Nanobody substitutions against an IS110 family transposase

The target is an IS110 family transposase from Alphaproteobacteria, possibly just one domain of it.

Target sequence: MFYAALDVSLRSVAVCIIDSDGKVRFERSVPSDVPDLVACLNEFGEPIHQVGLEAGTLTQHLTYGLREAGFDVVCMEARQVAAALSANLH

The binder is a nanobody, numbered sequentially along its chain rather than by an antibody scheme.

Starting sequence: EVQLVESGGGLVQTGDSLRLSCAASGSTSGITVMAWFRQAPGKQRELVARVQSSGGTNYADFAKVRFTISRDTAKQTVYLQMSSLRPEDTAVYYCAVFAGPYTYWGQGTQVTVSS

Folding the sequences together gives this model.
């Protein structure tokens, strides 16, 4: 299974896709808009089981757009998102 | 640009099966994902299933057991095999394709399941 963790900033999103063993399979930074984010996730080429991002006003439209594109979006606390992303820097 | 033509909808009885088809034409080389969505009266459109170019699939929970998505890459056609249909499956079913940042939608095909 694959999981995407999104670290959303005002202008960009850091995308990290991890397998069930915690191994990073894909990393990319994309503009903070729905079409580019959807394209990025779809280019991975394998089904993504869940997409995690921090809930908030900055991320609300991305959550809605990703769900409309058929992703299972789970809202996470900021420290959970950061932990998923930082695990990949080793 | 991509054009989509859906077919296979109709009126059926509870417990029946249907197979939906959607053929993509035009600039199809950029298509990464093909999918089926549905919209029942008064509800938001929801994912039924999606298939990646690799053949990998995702299903909504309600579809996991009863529906099968498949893709014929040579024909650029996506199918949805629906079995054990229930009245709550009544909806307009839309084909969708994703090509880079673009999403293309079919016109929709009505599926009506009577009790």
């Amino acid at each position: 299974m694959f999981y995407a963790a999104l670290d959303v900033s005002l202008r960009s999103v850091a995308v990290c896709i991890i397998d069930s063993d915690g191994k990073v399979r894909f990393e990319r930074s994309v503009p903070s808009d729905v079409p580019d984010l959807v394209a990025c996730l779809n280019e991975f080429g394998e089904p993504i089981h869940q997409v995690g991002l921090e809930a908030g006003t900055l991320t609300q439209h991305l959550t809605y757009g990703l769900r409309e594109a058929g992703f299972d979006v789970v809202c996470m606390e900021a420290r959970q998102v950061a932990a998923a992303l930082s695990a990949n820097l080793h | 640009e991509v054009q989509l033509v859906e077919s296979g909808g109709g009126l059926v009885q509870t417990g029946d099966s249907l197979r939906l088809s959607c053929a993509a034409s035009g600039s199809t080389s950029g298509i990464t994902v093909m999918a089926w969505f549905r919209q029942a009266p008064g509800k938001q459109r929801e994912l039924v299933a999606r298939v990646q170019s690799s053949g990998g699939t995702n299903y909504a929970d309600f579809a996991k057991v009863r529906f099968t998505i498949s893709r014929d890459t040579a024909k650029q056609t996506v199918y949805l095999q629906m079995s054990s249909l229930r009245p709550e499956d009544t909806a307009v079913y839309y084909c969708a394709v994703f090509a880079g940042p673009y999403t293309y939608w079919g016109q929709g095909t009505q599926v009506t399941v009577s009790s």

The site spans two target helices, carrying P35, V38, N42 and A69, and the loop stretches G45 to I48 and G70 to F71. All structures and outcomes here are computed predictions, plausible but unverified by measurement. Each candidate is built on, and compared with, the working design, the best one so far.

1. Suppose Q to Y at position 52, in CDR2, is introduced: what happens to binding? It likely improves. The ring keeps the glutamine's contacts with target G45, E46 and P47 and may cover them better, though a hydrogen bond to the E46 backbone goes. Binder R50 also switches its hydrogen bond from target N42 to the G70 backbone. This becomes the working design.

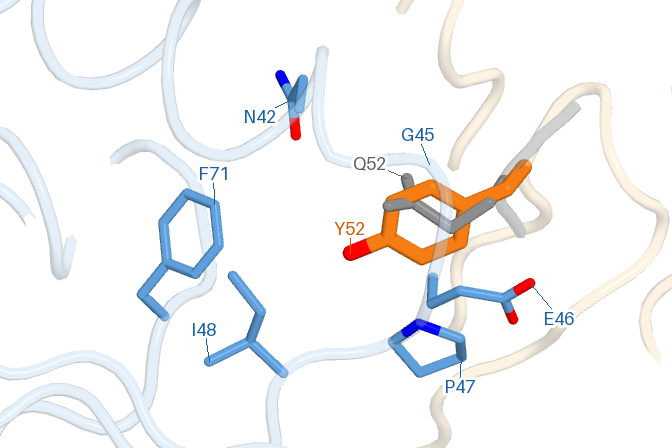
Q to Y at position 52 near target G45, E46 and P47, with the old side chain gray, the new one orange and target residues blue. Here and below, any dashes link polar atoms that lie close in one sampled model; the text counts only contacts that most of the models share.

2. Does binding rise after F to Y at position 98, in CDR3? No, it is predicted to fall sharply. F98 rests against target V38 and A69, whereas the tyrosine moves to A39, N42 and E43, hydrogen-bonding to the A39 backbone. Binder P101 loses target P35. New hydrogen bonds elsewhere apparently cannot offset the lost nonpolar contacts.

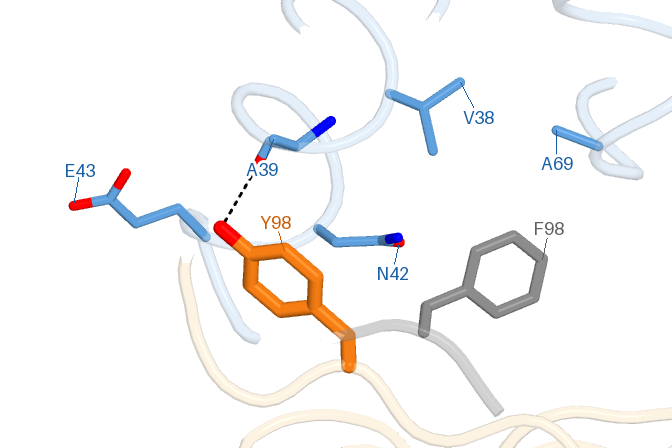
F to Y at position 98, with target V38, A39, N42, E43 and A69.

3. Up, down or flat: binding after Y to W at position 52? Far down, in the model, with no reliable placement of the binder. The larger ring may not fit where tyrosine lies along target G45 to P47.

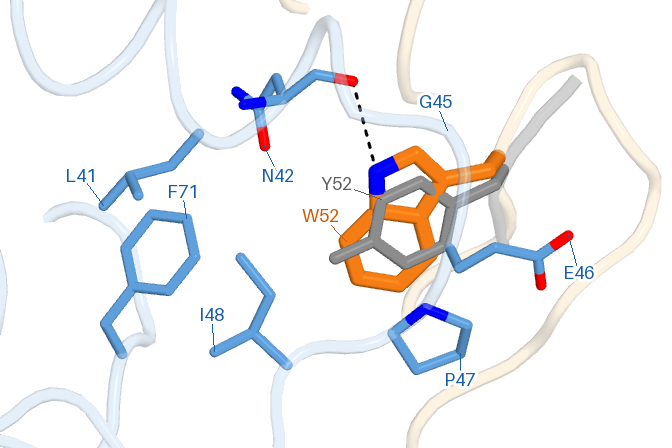
Y to W at position 52, with target G45, E46 and P47.

4. Is S to D at position 54, in CDR2, an upgrade? No, it is a large predicted downgrade, leaving the binding mode uncertain. Serine hydrogen-bonds to the target's G45 backbone. Aspartate cannot donate that bond and may be repelled by target E46.

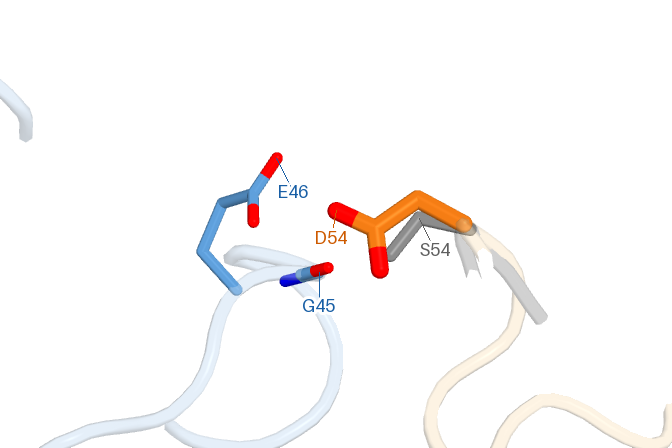
S to D at position 54, overlaid on the earlier pose, with target G45 and E46.

5. Is there any binding benefit from F to N at position 98? None; it is a serious predicted liability, and no convincing complex forms. A small polar amide is probably a poor replacement for the ring against target V38 and A69.

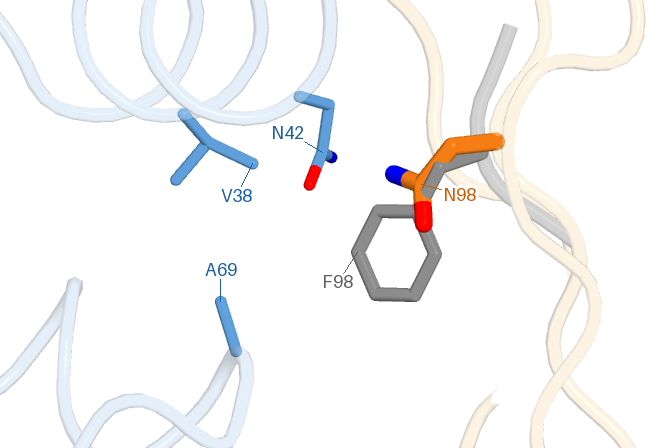
F to N at position 98, overlaid on the earlier pose, with target V38, N42 and A69.

6. Does P to F at position 101, in CDR3, bring stronger binding than the working design's? No, predicted binding weakens greatly, with no dependable pose. Proline sits against target P35, and a bulky, greasy ring may suit that spot poorly, given the acidic target D36 next door.

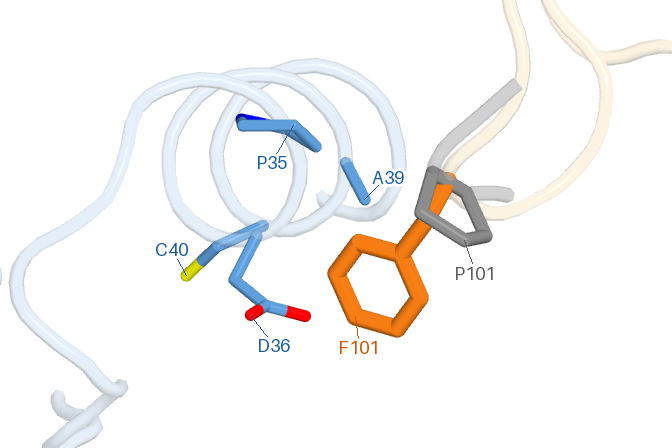
P to F at position 101, overlaid on the earlier pose, with target P35, D36 and A39.

7. Suppose Y to E at position 52 is introduced: how does binding respond? It probably weakens a great deal, and the model cannot settle on a complex. Glutamate removes the ring from target G45 to P47 and would put negative charge near E46.

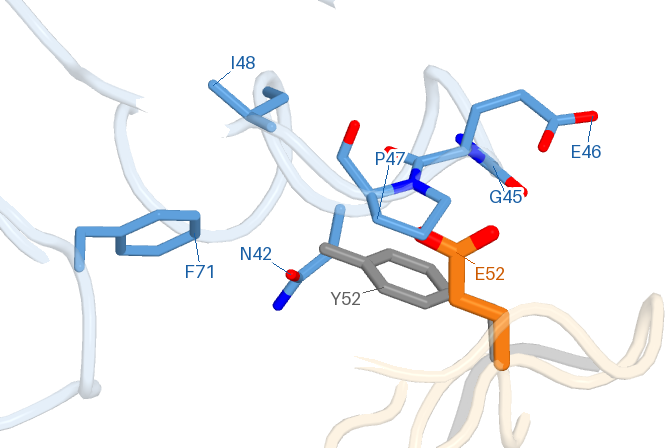
Y to E at position 52, overlaid on the earlier pose, with target G45, E46 and P47.

8. Does binding rise after Y to F at position 52 together with G to V at position 100, in CDR3? No, it is expected to fall steeply, and the pose becomes unreliable. The ring on target G45 to P47 loses its hydroxyl, while a glycine that only grazes target A39 gains a branched side chain. Either could be responsible.

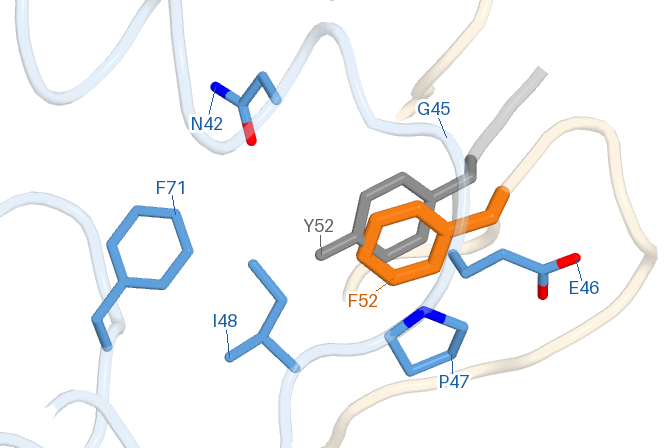
Y to F at position 52, with target G45, E46 and P47.

9. Up, down or flat: binding after T to D at position 103, in CDR3? Well down, by prediction, with no trustworthy placement. The threonine has no consistent contact with the target, so contacts do not explain this.

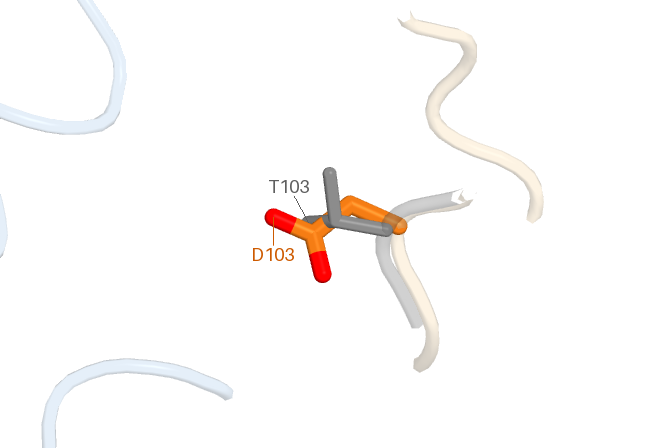
T to D at position 103, overlaid on the earlier pose, with no target residue close enough to draw.

10. Is P to E at position 101 an upgrade? No, the model makes it a major downgrade and finds no credible pose. Replacing the proline on target P35 with an acid probably invites repulsion from D36.

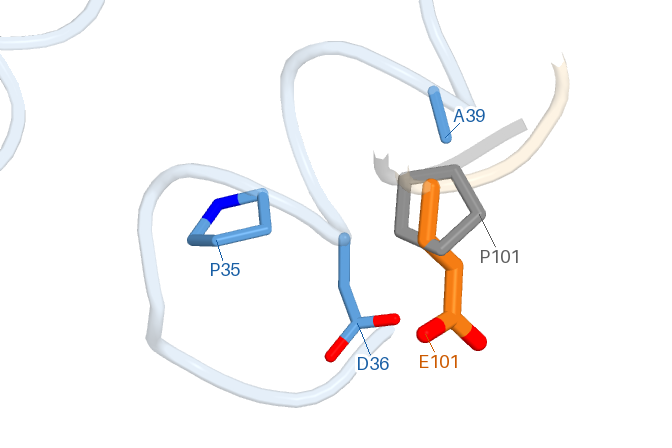
P to E at position 101, overlaid on the earlier pose, with target P35, D36 and A39.

11. Is there any binding benefit from P to R at position 101? Yes, a predicted benefit. Arginine keeps the contact with target P35 and reaches D36 to form a salt bridge. Since phenylalanine and glutamate fare badly here, complementary charge is the likely reason. This becomes the working design.

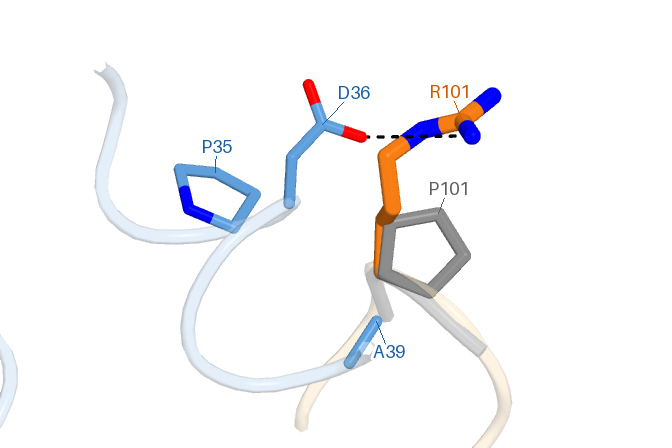
P to R at position 101, with target P35, D36 and A39.

12. Do V to T at position 33, in CDR1, and F to Y at position 98 together bring stronger binding? Yes, stronger binding is predicted. Threonine keeps valine's contact with target N42 and adds a hydrogen bond to it. Y98 trades target A69 for N42 but, unlike in candidate 2, stays on V38. Binder Y52 gains a hydrogen bond to the target's I48 backbone, and binder S54 bonds further with G45 and E46, while binder F37 and N58 shed some packing. Neither substitution can be credited alone, and R101 is also new since candidate 2. Both enter the working design.

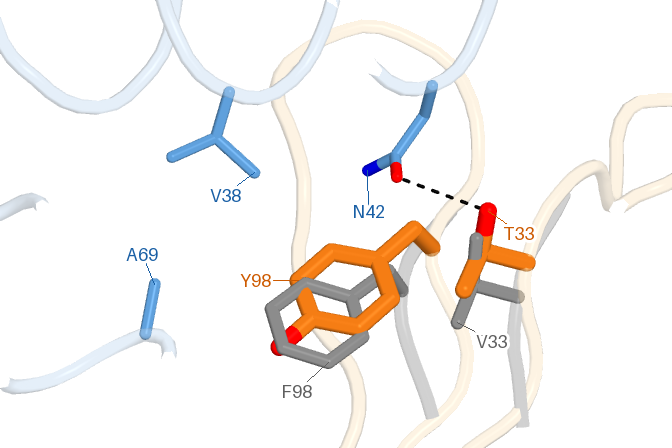
F to Y at position 98 and V to T at position 33, with target V38, N42 and A69.

13. Suppose R to N at position 50, in CDR2, is introduced: what becomes of binding? It likely becomes much weaker, with no well-defined complex. Arginine hydrogen-bonds to the backbone of target A69 and G70 and leans on F71. Asparagine is probably too short to do the same.

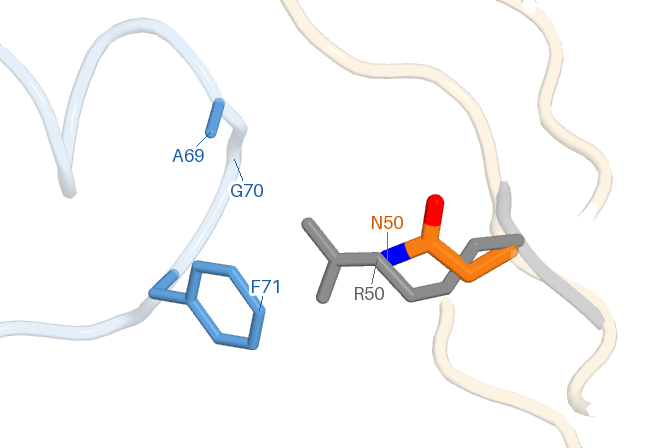
R to N at position 50, overlaid on the earlier pose, with target A69, G70 and F71.

14. Does binding rise after S to H at position 54 plus G to V at position 56, both in CDR2? No, computed binding falls a long way. Histidine keeps a hydrogen bond to the target's G45 backbone but loses serine's backbone-to-backbone bond there and its hold on E46. Valine packs against target P47, which glycine only brushes. Binder T33 and Y52 lose their hydrogen bonds to target N42 and I48. Added bulk may shift the binder, though the substitutions' effects cannot be separated.

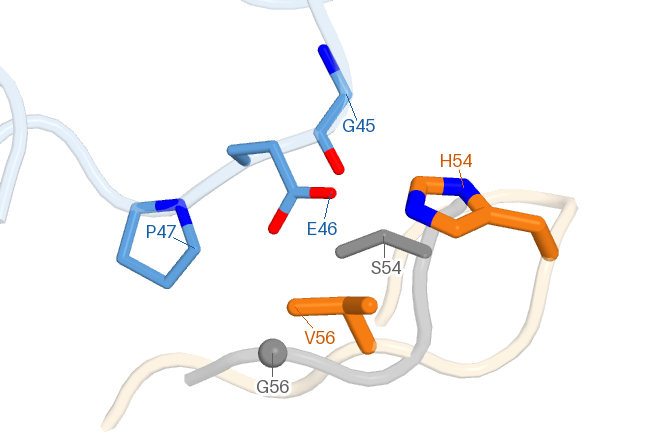
S to H at position 54 and G to V at position 56, with target G45, E46 and P47.

15. Up, down or flat: binding after G to F at position 56? Sharply down, as modelled. The ring gains contact with target E46 and P47, but binder T32 and T33 stop packing against target N42, and binder Y52 loses its bond to I48. Filling this space seems to pry other contacts loose.

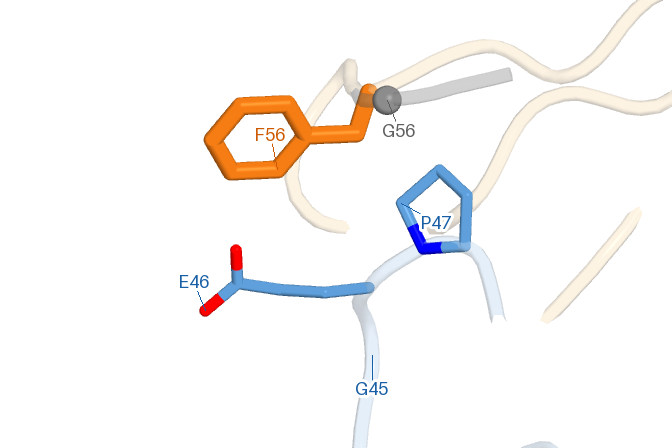
G to F at position 56, with target G45, E46 and P47.

16. Is T to N at position 33, combined with T to L at position 57 in CDR2, an upgrade? No, it is a large predicted downgrade. Asparagine keeps the hydrogen bond to target N42 but not the packing, and leucine, like the threonine before it, hardly reaches target P47. Binder R50 leaves target F71, while binder Y52 and S54 lose bonds to the target's I48 and G45 backbone. Which substitution is responsible remains unclear.

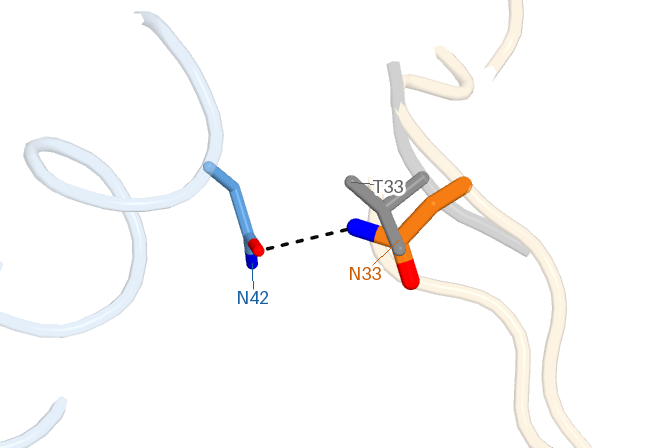
T to N at position 33, with target N42.

The best design overall is candidate 12, which carries T33, Y52, Y98 and R101. It is predicted to bind far better than the starting nanobody, and its interface is modelled with confidence.

Final sequence: EVQLVESGGGLVQTGDSLRLSCAASGSTSGITTMAWFRQAPGKQRELVARVYSSGGTNYADFAKVRFTISRDTAKQTVYLQMSSLRPEDTAVYYCAVYAGRYTYWGQGTQVTVSS

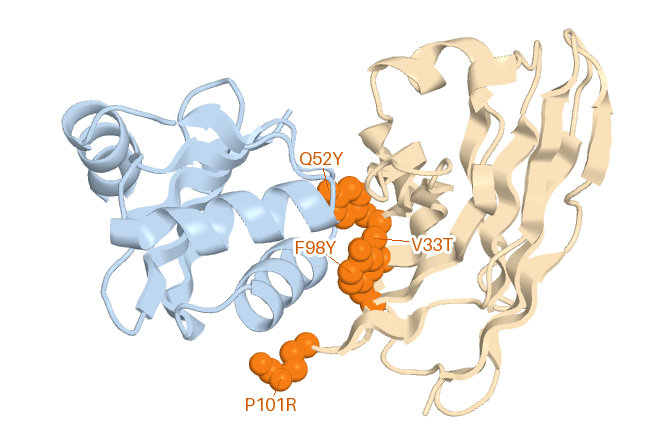
The whole final complex, with the target pale blue, the binder pale orange and side chains that differ from the start as orange spheres.

Along the target's G45 to I48 loop, the predictions favor tyrosine at binder position 52, a small hydrogen-bonding serine at 54, glycine at 56, and N58 bonding to the I48 backbone. At 50 they favor a long arginine reaching the backbone of target A69 and G70, where binder framework residues F37 and L47 also rest. At 101 they favor arginine, which in the final model forms salt bridges with target D33 and D36. Position 98 appears to need an aromatic ring that stays on target V38, with tyrosine favored only in the company of T33 and R101. Binder T33 both packs against and hydrogen-bonds to target N42.

The predictions disfavor acids at binder positions 52, 54, 101 and 103, asparagine at 50 or 98, and large rings such as tryptophan at 52 or phenylalanine at 56 or 101.